# Swapping side chains in a minibinder for UPF0102 protein EXQ84_07645

The target was UPF0102 protein EXQ84_07645, from Alphaproteobacteria.

Target sequence: MSSAHVTAERRGRLAETLCVIALNLTGWRIVARRLRSKRGTGLGEIDIIARRGQTVAFIEVKARTDVAAAIESVTASQRARIARSAEVYLHQRPNLADCHARFDVMVLGGGLLPRRIVDAWRP

Starting binder sequence: DEEAEALEIIFRLFFQGLFLEALFEGSSPSASARDRRFYRRFKRYMRRRGFDDLARRLEARYRRRRA

All structures and effects on binding described here were computed, and none was measured.

## Mutant 1

Three binder swaps came together: glutamate 5 to aspartate, phenylalanine 38 to valine and arginine 41 to methionine. Glu5 paired with target Arg10 and touched Leu14. The other two lay against target Leu25, with Arg41 hydrogen-bonding to its backbone.

The predicted effect on binding was strongly unfavorable, so the starting design remained the incumbent. The mutant could not be placed reliably. A weakened grip around target Leu25 was one possible cause.

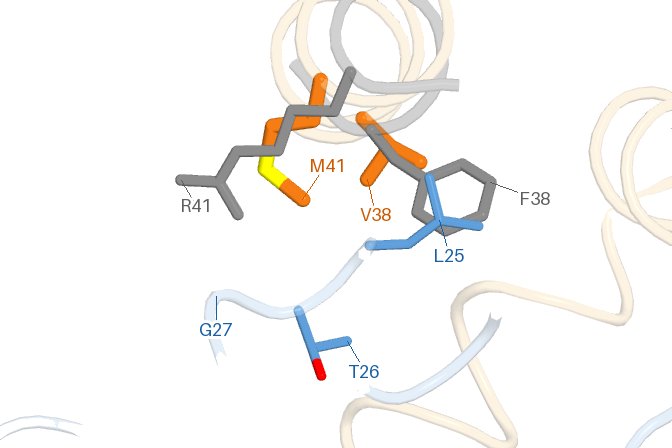
Arginine 41 to methionine and phenylalanine 38 to valine near target Leu25 and Thr26, with old side chains gray, new ones orange and target residues blue. Here and below, any dashes link polar atoms that lie close in one sampled model; the description keeps to bonds found in a majority of the models.

## Mutant 2

The swaps were isoleucine 10 to glutamate and alanine 22 to leucine. Ile10 rested on target Leu18 and Ile21, and binder Ala22 on target Leu113.

Judged against the incumbent, the modelled hold was far looser, and both were dropped. No convincing binding mode emerged. Burying a carboxylate among aliphatic side chains was probably costly, though the larger leucine may also have contributed.

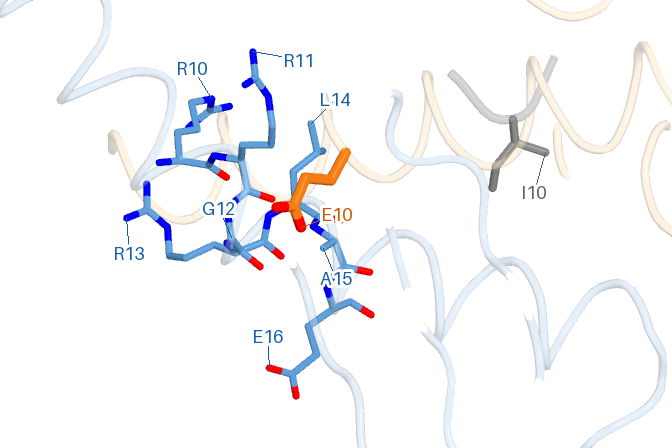
Isoleucine 10 to glutamate, overlaid on the incumbent's pose, with target Arg10 through Glu16.

## Mutant 3

This mutant changed leucine 18 to arginine and arginine 61 to glutamate. Binder Leu18, in helix 2, only grazed target Leu113, while Arg61, in helix 4, had no lasting target contact.

It was predicted to be the stronger binder and became the incumbent. Arg18 now packed against target Leu113, presumably through its long aliphatic stem, while Glu61 stayed off the interface. The gain could not be divided between the two.

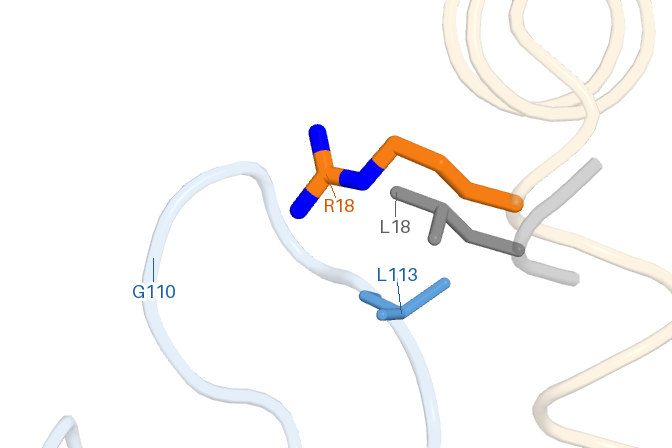
Leucine 18 to arginine beside target Gly110 and Leu113.

## Mutant 4

The single swap was leucine 23 to methionine, at a helix 2 position touching target Ala22 and Pro114.

Predicted engagement persisted essentially unchanged, and the incumbent stayed. Methionine kept both contacts and also reached target Thr26 and Met106. The cost of ordering a more flexible side chain may have offset the extra packing.

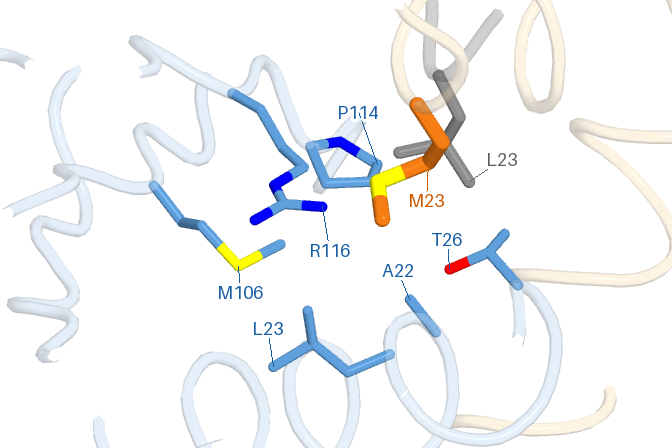
Leucine 23 to methionine among target Ala22, Thr26, Met106 and Pro114.

## Mutant 5

Next came alanine 4 to lysine, at a helix 1 position with no persistent target contact.

The computed effect on binding was favorable, and Lys4 was carried forward. It made no steady contact either. Elsewhere, binder Glu25 gained target Val118 and binder Phe24 left target Thr26, but these shifts did not clearly explain the gain.

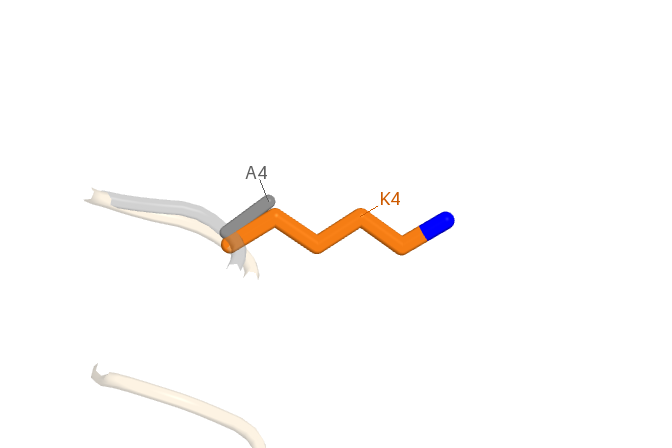
Alanine 4 to lysine, with no target residue near enough to draw.

## Mutant 6

This swap, alanine 33 to glutamate, fell at a helix 3 position with no persistent target contact.

The modelled hold was looser than the incumbent's, so alanine stayed. Glu33 found no partner, while binder Ala22 lost target Leu113, binder Tyr45 lost target Leu25, and binder Leu23 gained target Thr26. The effect appeared to be indirect.

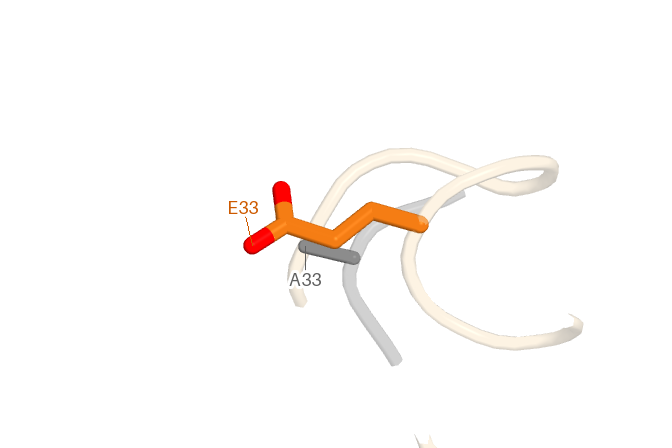
Alanine 33 to glutamate, with no target residue within drawing range.

## Mutant 7

The swaps were glutamate 5 to phenylalanine and phenylalanine 19 to tyrosine. Glu5 formed a salt bridge with target Arg10 and touched Leu14, while Phe19 sat against target Ala22 and Pro114.

This was predicted to be a much weaker binder and was discarded. Phe5 kept target Leu14 without the salt bridge. Tyr19 lost both partners and merely brushed target Leu113, and nearby packing rearranged. The added hydroxyl may have suited that nonpolar site poorly, though the lost charge pair could also have mattered.

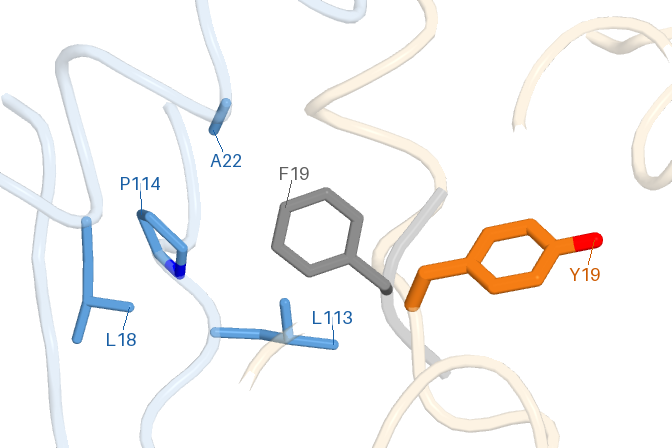
Phenylalanine 19 to tyrosine near target Leu18, Ala22, Leu113 and Pro114.

## Mutant 8

Here the swap was arginine 18 to valine, at the position leaning on target Leu113.

Predicted engagement waned, and arginine was retained. Valine still touched target Leu113, although binder Ala22 no longer did. Arginine's reach or charge may have mattered, and a β-branched residue is also less comfortable in a helix.

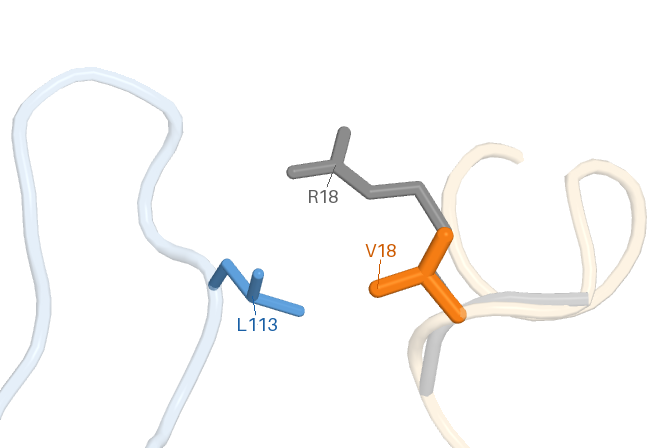
Arginine 18 to valine beside target Leu113.

## Mutant 9

Helix 1 took two swaps, glutamate 2 to lysine and isoleucine 10 to methionine. Glu2 was salt-bridged to target Arg13, and Ile10 lay on target Leu18 and Ile21.

The computed effect on binding was strongly unfavorable, and neither was kept. Lys2 still touched target Arg13, but a like charge had replaced an opposite one. Met10 kept its partners and added target Ala22, which binder Phe19 lost. Repulsion, displacement of Phe19 or both could have been responsible.

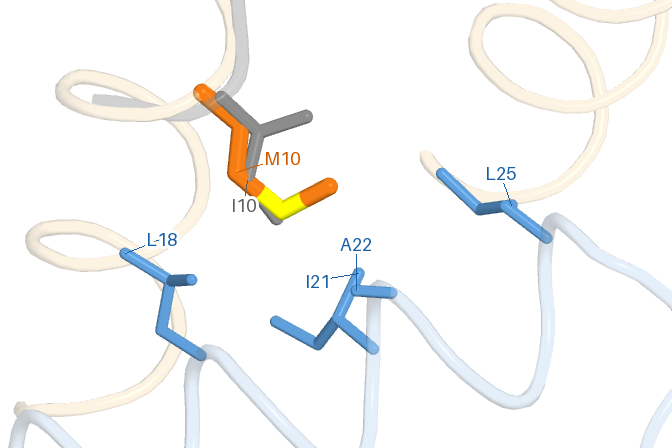
Isoleucine 10 to methionine among target Leu18, Ile21, Ala22 and Leu25.

## Mutant 10

The swap was glutamate 25 to aspartate, in a binder loop. Glu25 made salt bridges with target Arg52 and Arg102 and touched Val118.

The modelled hold was neither appreciably firmer nor looser, and the incumbent stood. Yet the shorter aspartate kept none of those contacts. They apparently contributed little overall, perhaps because pairing charges barely repaid the cost of desolvating them.

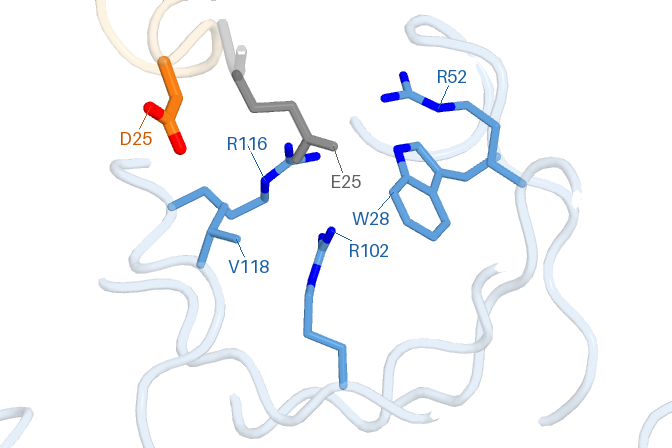
Glutamate 25 to aspartate near target Arg52, Arg102, Arg116 and Val118.

## Mutant 11

This mutant changed arginine 18 to phenylalanine, again at the contact with target Leu113.

It was predicted to bind far more weakly than the incumbent and was set aside. The ring still met target Leu113, but binder Ala22 lost that residue, and binder Leu23 traded target Pro114 for Thr26. A rigid aromatic may have disturbed the seating of helix 2, besides removing the charge.

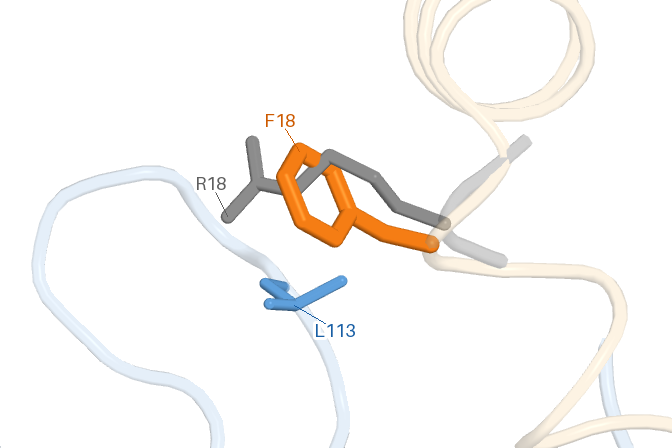
Arginine 18 to phenylalanine beside target Leu113.

## Mutant 12

Three swaps came together: leucine 23 to methionine, alanine 31 to proline and arginine 37 to leucine. In this incumbent, binder Leu23 touched only target Pro114. The other two, in helix 3, had no steady target contacts.

Predicted engagement intensified, and all three were carried forward. Met23 spread across target Ala22, Leu23, Thr26, Met106, Pro114 and Arg116, with a backbone hydrogen bond to Arg116. Binder Glu25 moved against target Arg116 and near the like-charged Asp104. Pro31 and Leu37 stayed off the interface. Methionine alone had been neutral in mutant 4, so its companions, or the Lys4 acquired since, may have helped it settle.

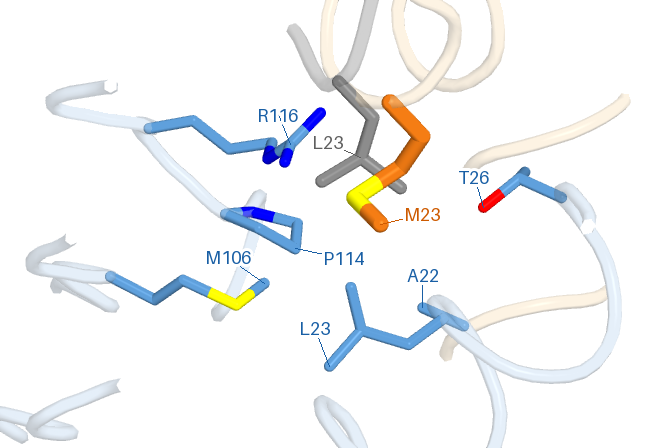
Leucine 23 to methionine among target Ala22, Leu23, Thr26, Met106, Pro114 and Arg116.

## Mutant 13

The swaps were isoleucine 10 to leucine, arginine 41 to leucine and tyrosine 45 to aspartate. Ile10 touched target Leu18 and Ile21, Arg41 hydrogen-bonded to the backbone of target Leu25, and Tyr45 covered target Ile21 and Leu25.

The predicted effect on binding was strongly unfavorable, and the incumbent remained. Leu10 kept the same partners. Leu41 and Asp45 still touched target Leu25, but the hydrogen bond and the aromatic cover on Ile21 were gone, and binder Met23 lost target Leu23 and Arg116. These losses probably outweighed binder Arg49's new contacts with target Ile21 and Asn24.

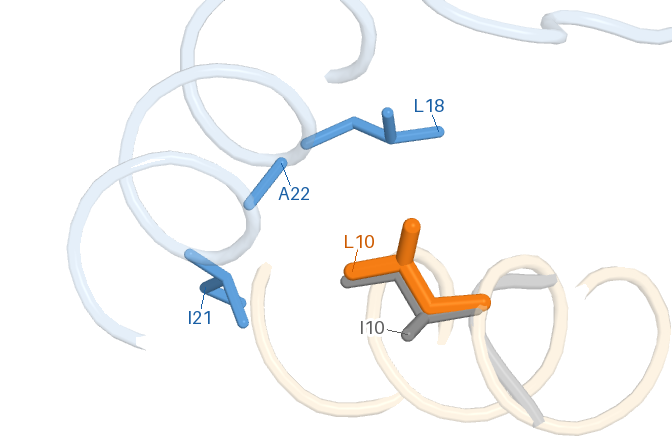
Isoleucine 10 to leucine near target Leu18, Ile21 and Ala22.

## Mutant 14

Helix 1 took the swaps alanine 6 to glutamate and leucine 13 to alanine. Ala6 sat against target Thr17 and Leu18, and binder Leu13 against target Leu113.

The modelled hold was far looser than the incumbent's, and both were dropped. Without a dependable pose, the cause was uncertain. One swap put a charge in a snug, largely nonpolar spot and the other removed hydrophobic bulk, so either could have hurt.

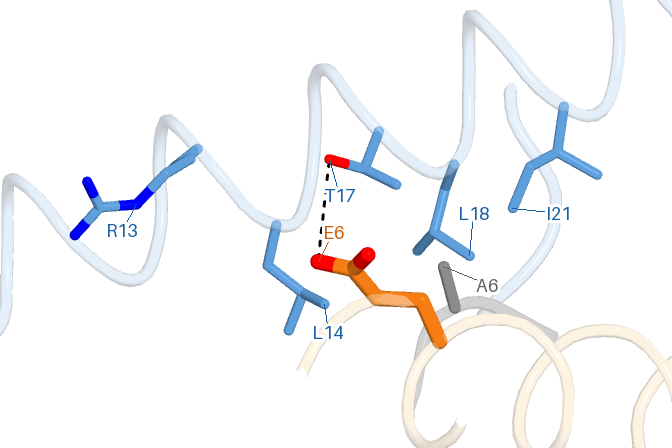
Alanine 6 to glutamate with target Leu14, Thr17, Leu18 and Ile21.

## Mutant 15

The swap was alanine 22 to threonine. By now binder Ala22 only skimmed target Leu113, Pro114 and Arg116.

The mutant was predicted to be the weaker binder, so alanine stayed. Threonine hydrogen-bonded to the backbone of target Pro114 and touched Arg115. However, target Arg116 lost its hydrogen bond with binder Met23 and its packing with binder Glu25. The new contacts seemingly came at their neighbors' expense.

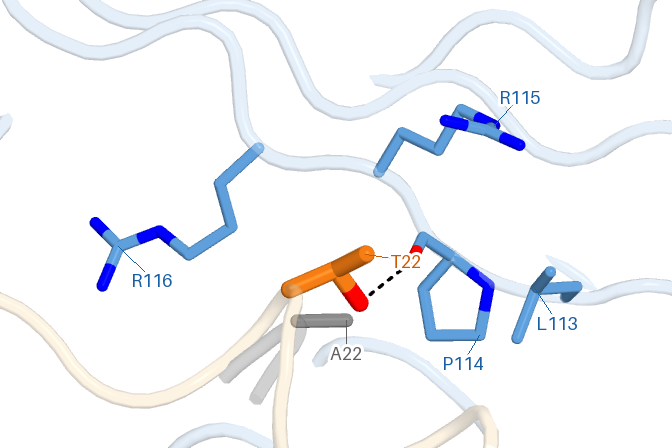
Alanine 22 to threonine alongside target Leu113, Pro114, Arg115 and Arg116.

## Mutant 16

This mutant combined arginine 18 to phenylalanine with phenylalanine 42 to histidine. Arg18 lay on target Leu113, and Phe42 on target Leu25.

Predicted engagement waned sharply, and neither swap was kept. Both new residues retained those partners, but binder Met23 lost its hydrogen bond to target Arg116, and binder Phe38 left target Thr26. Phe18 alone had been very costly in mutant 11, so any penalty from the more polar histidine could not be separated.

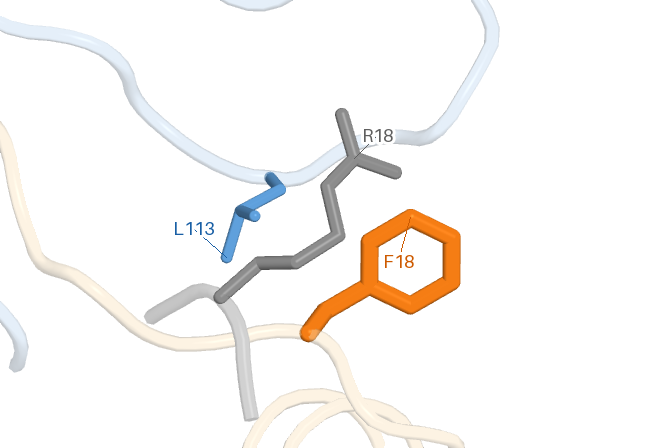
Arginine 18 to phenylalanine next to target Leu113.

## What the target wanted

The best design was mutant 12, predicted to bind far better than the start, with a confidently modelled interface. It carried alanine 4 to lysine, leucine 18 to arginine, leucine 23 to methionine, alanine 31 to proline, arginine 37 to leucine and arginine 61 to glutamate.

Final binder sequence: DEEKEALEIIFRLFFQGRFLEAMFEGSSPSPSARDRLFYRRFKRYMRRRGFDDLARRLEAEYRRRRA

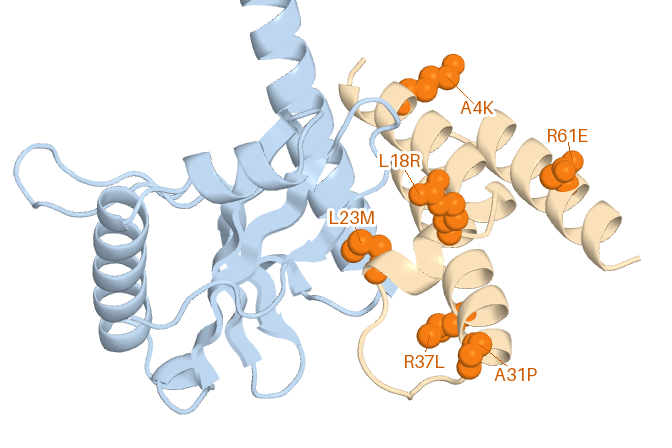
The whole final complex, with the target pale blue, the binder pale orange and side chains that differ from the start as orange spheres.

The predictions favored a largely nonpolar binding face. Binder Ala6, Leu7, Ile9 and Ile10 covered the target helix around Leu18 and Ile21. Binder Phe38, Phe42 and Tyr45 surrounded target Leu25, with Arg41 bonding to its backbone. Binder Leu13 met the target loop at Leu113, while Phe19 and Met23 bridged from target Ala22 to Pro114. At the edge, acidic binder Glu2 complemented target Arg13.

Single swaps gave the clearest predicted preferences in the binder: arginine over valine or phenylalanine at 18, small alanine over threonine at 22 and, off the interface, lysine over alanine at 4 and alanine over glutamate at 33. Position 25 accepted either acid. Combined swaps argued, less directly, for avoiding acids at 6, 10 and 45, a positive charge at 2, a hydroxyl at 19 and the loss of arginine at 41.